The target, a DNA-binding transcriptional regulator of the PadR family: MTADKTDDDSYLDTSYWNGMIKMSLSRLFILRCLFEEPMHGYAITKRISELTSGCCAPTEGSLYPALNEFQKKGYVTSESRTVNGRERKTYKLTDRGEEAYRTGLEAWEETAEALLEAKKELELSG

The starting binder, a 65-residue minibinder: SFSVEEIESRLSRIFRRRISKKSIKFFRFFFGFEEGEGESEEAEEAALEMLIKAMLPILLQLLNQ

Predicted structure:
Amino acid sequence: MTADKTDDDSYLDTSYWNGMIKMSLSRLFILRCLFEEPMHGYAITKRISELTSGCCAPTEGSLYPALNEFQKKGYVTSESRTVNGRERKTYKLTDRGEEAYRTGLEAWEETAEALLEAKKELELSG
Amino acid sequence: SFSVEEIESRLSRIFRRRISKKSIKFFRFFFGFEEGEGESEEAEEAALEMLIKAMLPILLQLLNQ
Repeated sequence: MTADKTDDDSYLDTSYWNGMIKMSLSRLFILRCLFEEPMHGYAITKRISELTSGCCAPTEGSLYPALNEFQKKGYVTSESRTVNGRERKTYKLTDRGEEAYRTGLEAWEETAEALLEAKKELELSG
Repeated sequence: SFSVEEIESRLSRIFRRRISKKSIKFFRFFFGFEEGEGESEEAEEAALEMLIKAMLPILLQLLNQ
């Protein structure tokens, strides 16, 4: 099958699932950046690109919705300042956000261990 | 020697054993599920199935090495 697919076949495409994984990891990396220090949105994107060699940096279209959701859940706060006539928001991780980050690390660690166990089991069975 | 369906079945069994409920709840958030659906067992099952589907292509790639 080629990469050209109908909507019903999108879940069989490796690129679709890679996109889902990148979105999930981008959210974890946003929390990681703010765990290090408060940051502006553009700095978050730049930092994730550096940390992941370009793999998982969110776009503006995905970054700011994720930050808004994090604020609604109490994981981050923001402070606005006007600099040269432009609004700039600095985001900061809350204590609840730190818990969310640590829980996310545990969730991905469990997933990685389970994935490697599955690989090992199948290799021994084959 | 295993079909994709058999590989997925084994992956599902291992994920269900090893991945905690706490982690499944967190993946609902990471996959962007809406909060309006509540904290039902159905929503948790959907999140786990989503995780299995997301990891299956990675497992298949790893097995080809």

The site is largely helical. The binder's first helix lies along the target's stretch from Thr111 to Leu122, pairing arginines with glutamates. Its second helix reaches the target's Thr103 to Glu110 and Phe70 to Tyr75, while its third covers the target's Trp17, Met20, Ile21 and Leu115.

All structures and outcomes here come from computer prediction, and none is measured. Each trial makes swaps in the parent, the best design so far, and only an improvement is carried forward.

## Trial 1: position 14

The binder's Ile14 rests on the target's Ala114, Glu117 and Ala118. Would isoleucine 14 to valine be a step backward? No, the prediction is more like standing still. Valine reaches the same residues, so the extra carbon seems dispensable.

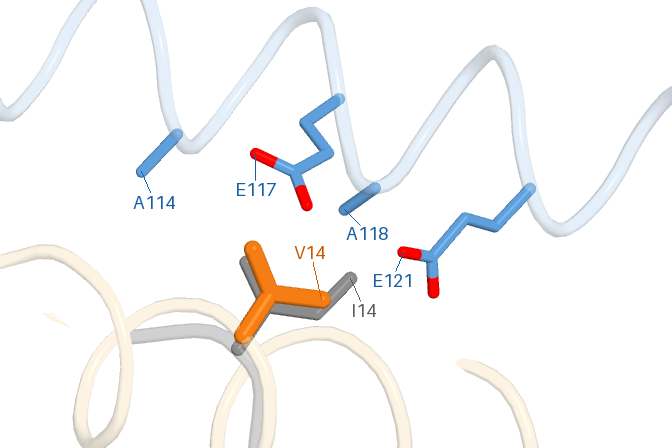
Isoleucine 14 to valine beside the target's Ala114, Glu117 and Ala118, with the old side chain gray, the new one orange and target residues blue. The close-ups each come from a single predicted structure, whose polar contacts are dashed; the discussion ignores those that don't recur across predictions.

## Trial 2: position 54

The binder's Ala54 touches the target's Trp17. Is alanine 54 to methionine predicted to improve on the parent? No, they are roughly equal. Methionine extends to the target's Met20 and Ile21, so there is room here, though filling it brings no clear gain.

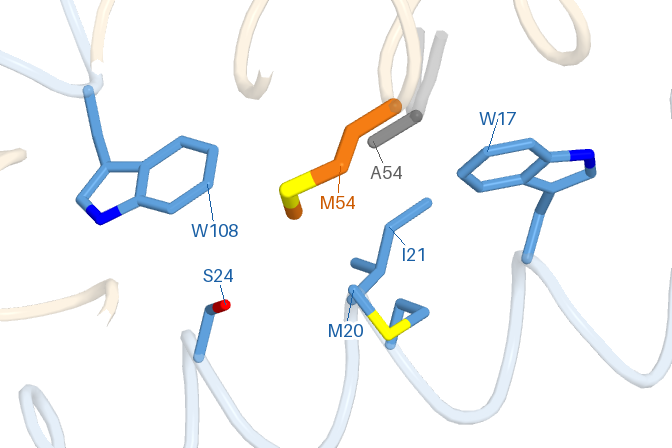
Alanine 54 to methionine near the target's Trp17, Met20 and Ile21.

## Trial 3: positions 18, 54 and 59

The binder's Arg18 forms salt bridges with the target's Glu113 and Glu117, Ala54 meets Trp17, and Leu59 lies against Leu115, Ala118, Lys119 and Leu122. How does predicted binding shift with arginine 18 to tyrosine, alanine 54 to valine and leucine 59 to glutamate?

It shifts downward. Val54 adds the target's Met20 and Ile21, but Tyr18 cannot make the salt bridges. Glu59 hydrogen-bonds to the backbone of the target's Lys119 and loses Leu122. The lost charge pairs or the new charge on a greasy patch could be responsible.

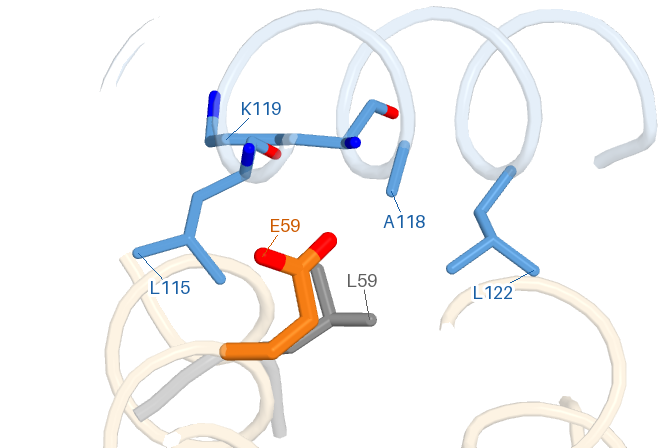
Leucine 59 to glutamate among the target's Leu115, Ala118, Lys119 and Leu122.

## Trial 4: position 20

The binder's Ser20, in a loop, hydrogen-bonds to the target's Glu110 through both backbone and side chain. Would serine 20 to aspartate disrupt binding? Yes, modelled binding suffers. Only the backbone bond survives, probably because aspartate replaces a hydrogen-bond donor with a negative charge that repels the glutamate.

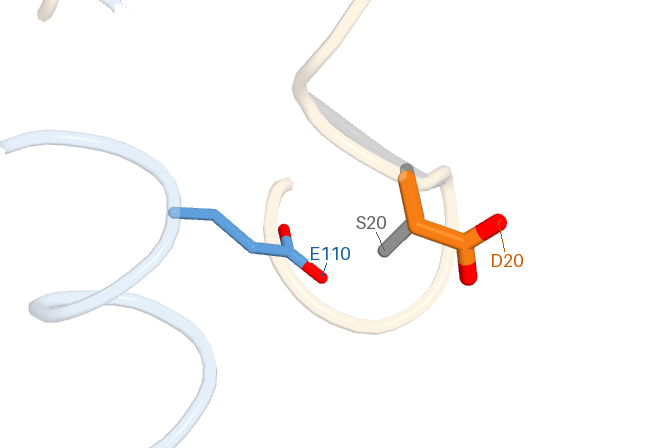
Serine 20 to aspartate beside the target's Glu110.

## Trial 5: positions 14 and 29

The binder's Ile14 sits by the target's Ala114, Glu117 and Ala118. Phe29 nestles among the target's Glu69, Phe70, Lys73 and Tyr75, with a backbone hydrogen bond to Arg27. Would isoleucine 14 to valine with phenylalanine 29 to leucine set the binder back?

No, the prediction hardly moves. Val14 keeps its neighbors, while Leu29 makes only a backbone hydrogen bond to the target's Lys73. The ring's packing apparently matters less than it looks.

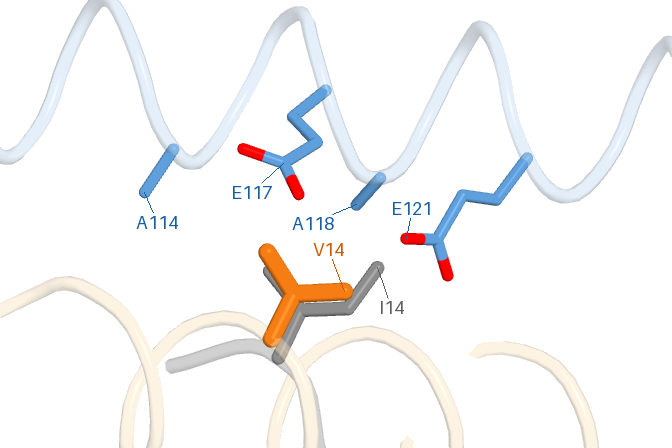
Isoleucine 14 to valine near the target's Ala114, Glu117, Ala118 and Glu121.

## Trial 6: positions 15 and 22

The binder's Phe15 covers the target's Thr111 and Ala114, and Lys22 touches Thr103 and pairs with Glu106. Are phenylalanine 15 to glutamate and lysine 22 to serine predicted to be an improvement?

No, a large step backward, with no reliable placement of the binder. Burying a charge beside an acidic helix is a plausible cause, but the shorter, neutral Ser22 may share the blame.

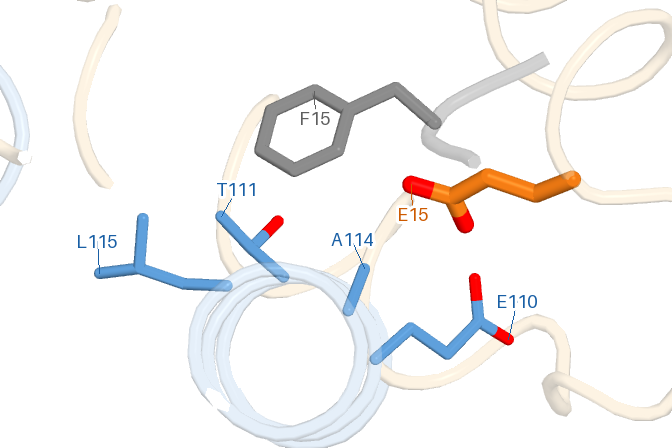
Phenylalanine 15 to glutamate, laid onto the parent's pose near the target's Glu110, Thr111, Ala114 and Leu115.

## Trial 7: positions 19, 29 and 58

The binder's Ile19 touches the target's Thr111, Phe29 sits by Phe70 and Tyr75, and Ile58 meets Ile21 and Leu115. How does binding shift with isoleucine 19 to alanine, phenylalanine 29 to methionine and isoleucine 58 to leucine?

Predicted binding falls sharply, and the binder's position becomes uncertain. Since position 29 has tolerated leucine, suspicion leans toward the lost bulk at 19 or the altered shape at 58, though neither is tested alone.

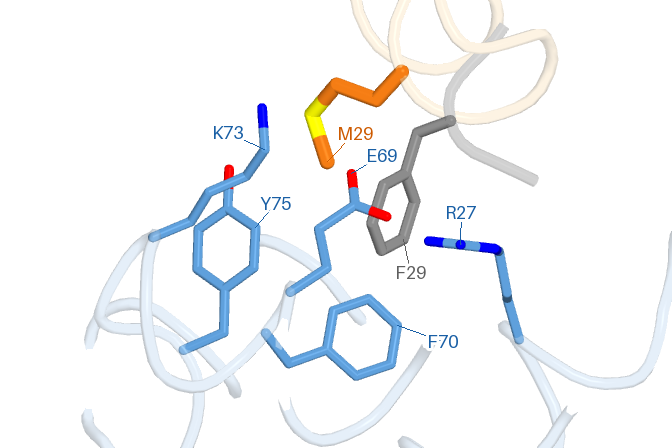
Phenylalanine 29 to methionine near the target's Arg27, Phe70, Lys73 and Tyr75.

## Trial 8: positions 26 and 54

The binder's Phe26 lies over the target's Thr103 and Gly104, and Ala54 touches Trp17. Would phenylalanine 26 to glutamine with alanine 54 to leucine disrupt binding?

No, it looks undisturbed in the model. Gln26 keeps the target's Thr103 and hydrogen-bonds to the backbone of Ala100, while Leu54 reaches Trp17 and Met20. Position 26 seems not to need a ring.

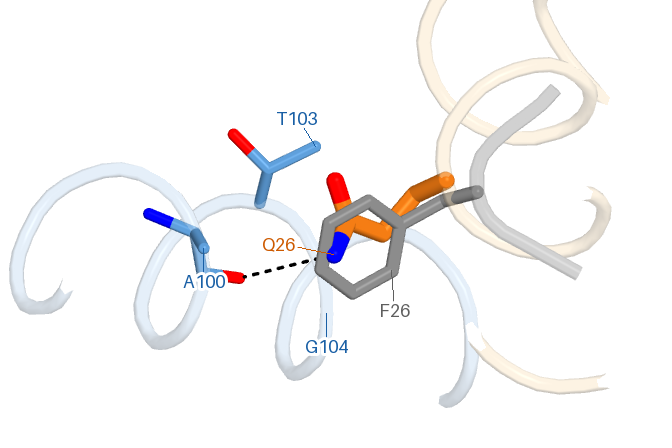
Phenylalanine 26 to glutamine beside the target's Ala100, Thr103 and Gly104.

## Trial 9: position 5

The binder's Glu5 has no lasting contact with the target. Would glutamate 5 to lysine be a step backward? No, the computed result is level. Lysine finds no partner either, which probably explains why reversing the charge does so little.

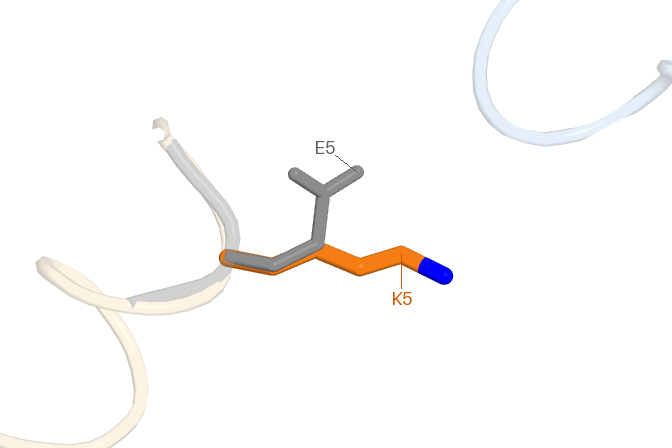
Glutamate 5 to lysine, with no target residue near enough to draw.

## Trial 10: positions 11, 13 and 35

The binder's Leu11 grazes the target's Leu115 and Ala118, Arg13 pairs with Glu121, and Glu35 pairs with Lys73. Do leucine 11 to lysine, arginine 13 to isoleucine and glutamate 35 to leucine improve the prediction?

No, it is far worse, leaving no trustworthy complex. Both salt bridges have vanished in earlier trials without harm, so Lys11 is a suspect, perhaps upsetting the binder's own hydrophobic packing. The swaps cannot be separated here.

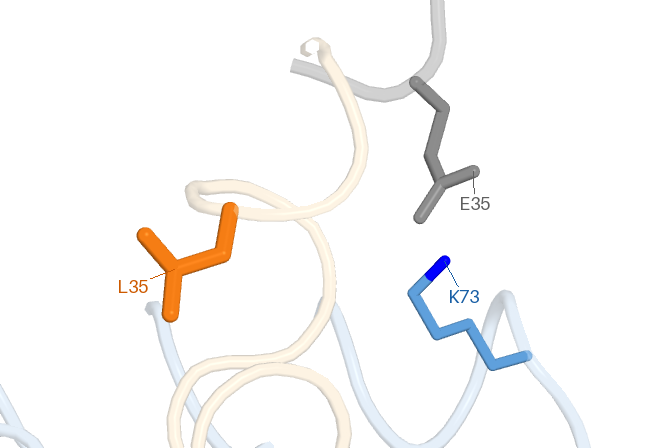
Glutamate 35 to leucine, laid onto the parent's pose beside the target's Lys73.

## Trial 11: positions 29 and 57

The binder's Phe29 lies among the target's Glu69, Phe70, Lys73 and Tyr75, and Pro57 rests on Thr14 and Trp17. How does predicted binding respond to phenylalanine 29 to arginine and proline 57 to aspartate?

It doesn't shift appreciably. Arg29 only brushes the target's Lys73, and Asp57 its Thr14. The contacts do not explain why so much packing can go at so little cost.

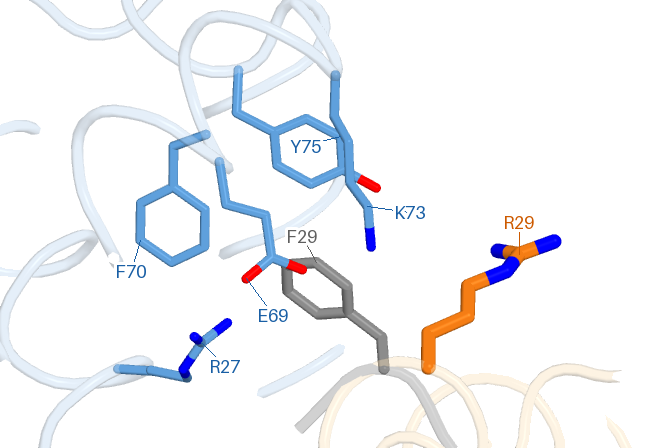
Phenylalanine 29 to arginine near the target's Glu69, Phe70, Lys73 and Tyr75.

## Trial 12: positions 14 and 26

The binder's Ile14 meets the target's Ala114, Glu117 and Ala118, and Phe26 covers Thr103 and Gly104. Would isoleucine 14 to alanine with phenylalanine 26 to methionine disrupt binding?

No, it is predicted to hold about steady. Ala14 loses the target's Ala118, and Met26 touches Ala100 and Thr103. Both positions appear forgiving about size.

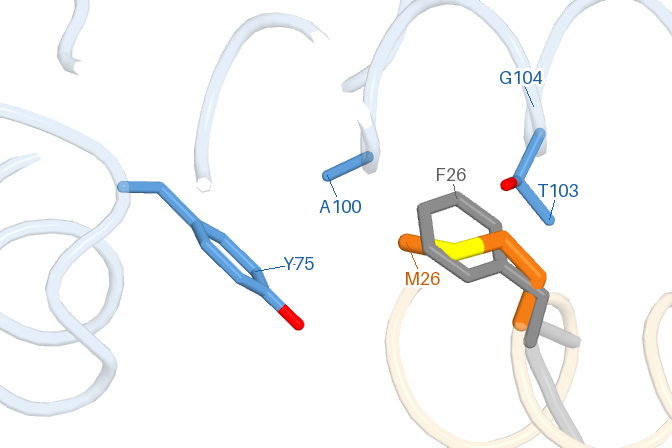
Phenylalanine 26 to methionine near the target's Ala100, Thr103 and Gly104.

## Trial 13: positions 14, 50 and 54

The binder's Ile14 lies on the target's Ala114, Glu117 and Ala118, Met50 on Met20, and Ala54 on Trp17. Would isoleucine 14 to valine, methionine 50 to isoleucine and alanine 54 to methionine be a step backward?

No, a predicted step forward, and this becomes the parent. Val14 keeps its contacts, Ile50 skims the target's Trp17 and Met20, and Met54 spans Trp17, Met20 and Ile21. Val14 and Met54 each change little alone, so the gain may come from Ile50 or from the combination, perhaps with Met54 taking over the packing against Met20.

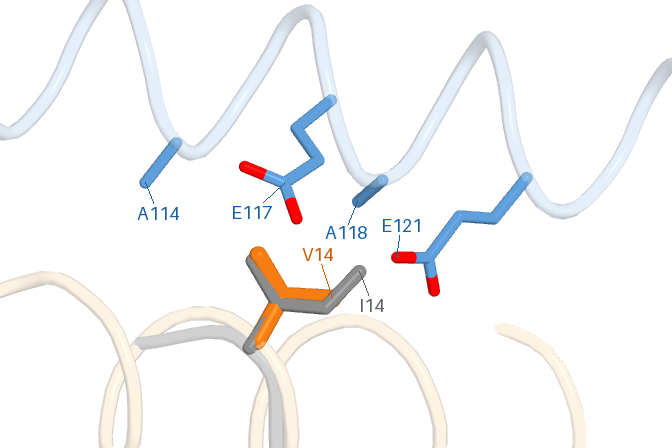
Isoleucine 14 to valine against the target's Ala114, Glu117 and Ala118.

## Trial 14: positions 11, 17 and 19

The binder's Leu11 lightly touches the target's Leu115 and Ala118, Arg17 pairs with Glu117 and Glu121, and Ile19 brushes Glu110, Thr111 and Ala114. Are leucine 11 to tryptophan, arginine 17 to aspartate and isoleucine 19 to serine predicted to beat the parent?

No, they do far worse, and no dependable binding arrangement emerges. Asp17 would put an acid opposite the target's glutamates. Positions 11 and 19 also figure in earlier collapses and may support the binder's fold, so the cause stays open.

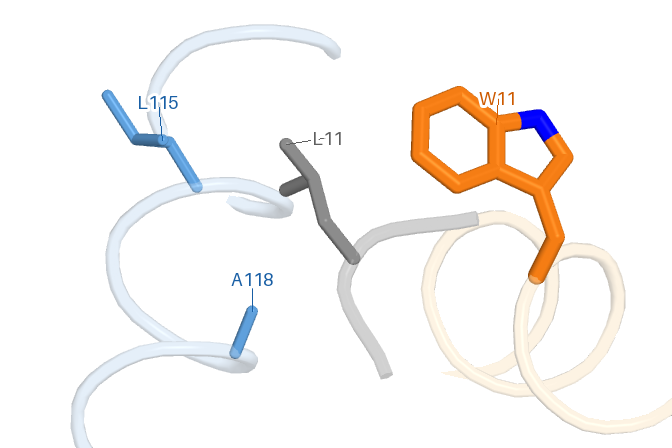
Leucine 11 to tryptophan, laid onto the parent's pose near the target's Leu115 and Ala118.

## Trial 15: positions 26 and 27

The binder's Phe26 now covers the target's Ala100, Thr103 and Gly104, and Phe27 meets Ala107 and Trp108. How does binding shift with phenylalanine 26 to methionine and phenylalanine 27 to methionine?

It shifts upward in the prediction, giving a new parent. Met26 touches the target's Ala100 and Thr103, and Met27 keeps Ala107 and Trp108. Nearby, the binder's Phe29 gains the target's Leu31 and a backbone hydrogen bond to Arg27. Flexible side chains may let this helix settle better. Met26 was part of a level result in trial 12, which hints at Met27 without isolating it.

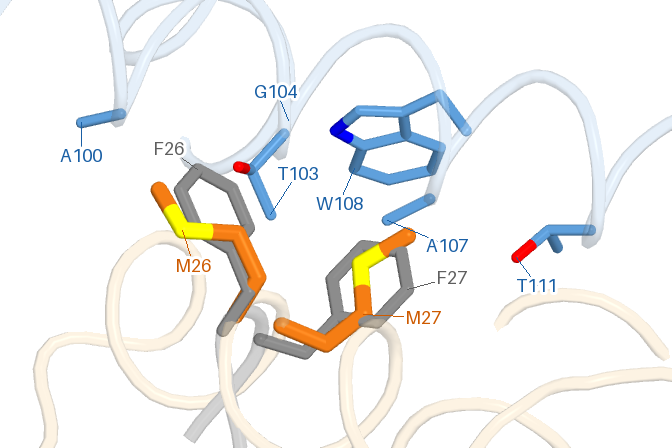
Phenylalanines 26 and 27 to methionine along the target's Ala100, Thr103, Ala107 and Trp108.

## Trial 16: position 57

In this parent, the binder's Pro57 makes only glancing contact with the target's Trp17. Would proline 57 to valine disrupt binding?

No, it enhances predicted binding and is carried forward. Val57 fits against the target's Leu12, Thr14, Trp17 and Ile21, and the binder's Glu5 and Glu8 now engage the target's Tyr11. Removing proline may make the helix more regular, but aspartate here brought no gain alongside Arg29, so the hydrophobic packing probably matters.

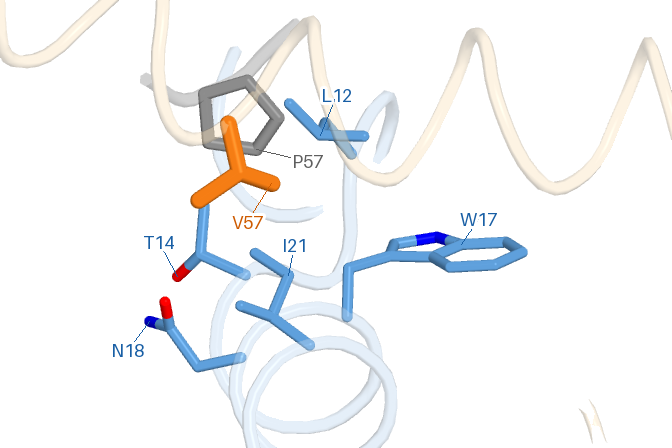
Proline 57 to valine among the target's Leu12, Thr14, Trp17 and Ile21.

## Trial 17: positions 8, 32 and 62

The binder's Glu8 hydrogen-bonds to the target's Tyr11, Gly32 grazes Arg27, and Leu62 leans on Lys119. Would glutamate 8 to leucine, glycine 32 to lysine and leucine 62 to lysine set the binder back?

Yes, predicted binding worsens. Leu8 and Lys62 lose steady contact with the target. Lys32 pairs with the target's Glu69 but sits close to the positive Arg27 and Lys73. Repulsion and lost contacts could both contribute.

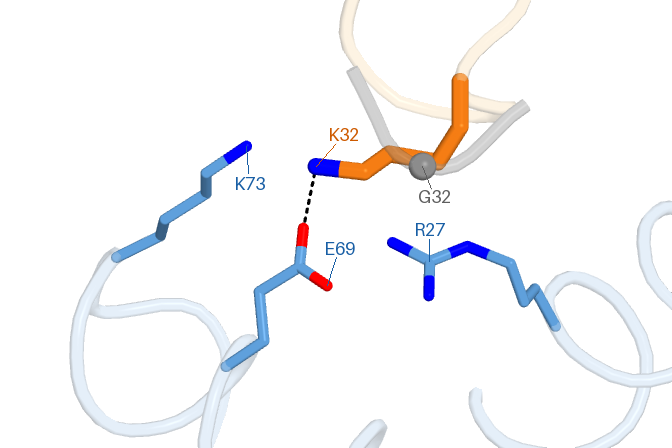
Glycine 32 to lysine near the target's Arg27, Glu69 and Lys73.

## What this target wants

The best design comes from trial 16 and carries Val14, Met26, Met27, Ile50, Met54 and Val57. Its modelled interface is confident, and it is predicted to bind far better than the start.

Its sequence: SFSVEEIESRLSRVFRRRISKKSIKMMRFFFGFEEGEGESEEAEEAALEILIKMMLVILLQLLNQ

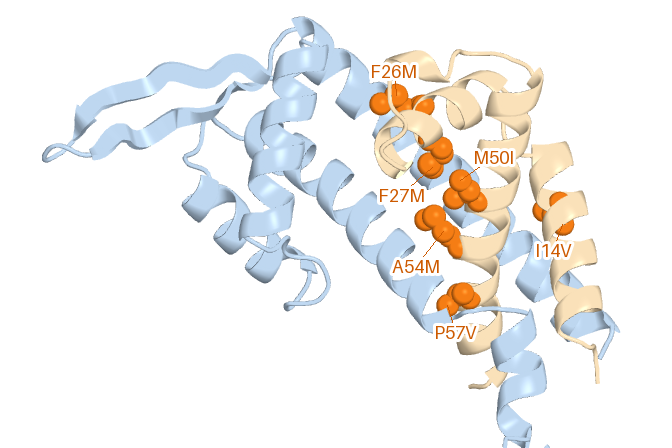
The final complex, with the target pale blue, the binder pale orange and side chains that differ from the start as orange spheres.

The predictions favor hydrophobic cover for the target's Leu12, Trp17, Met20 and Ile21. Binder Val57 has the clearest support, with Ile50 and Met54 as part of a helpful combination. They also favor methionines together at 26 and 27, over the target's Ala100 to Trp108. Binder Phe15, Ile58 and Leu59 remain as nonpolar partners for the target's Leu115 and its neighbors.

The target's acidic helix appears to want hydrogen-bond donors and positive charges: binder Ser20 for Glu110, Lys22 for Glu106, and Arg17 and Arg18 for Glu113, Glu117 and Glu121. Binder positions 14 and 29 allow some variety.

The predictions argue most directly against aspartate at binder position 20. On the weaker evidence of combined swaps, they also discourage acids at 15, 17 and 59, lysine at 32 or 62, and replacing the binder's Leu11 or Ile19.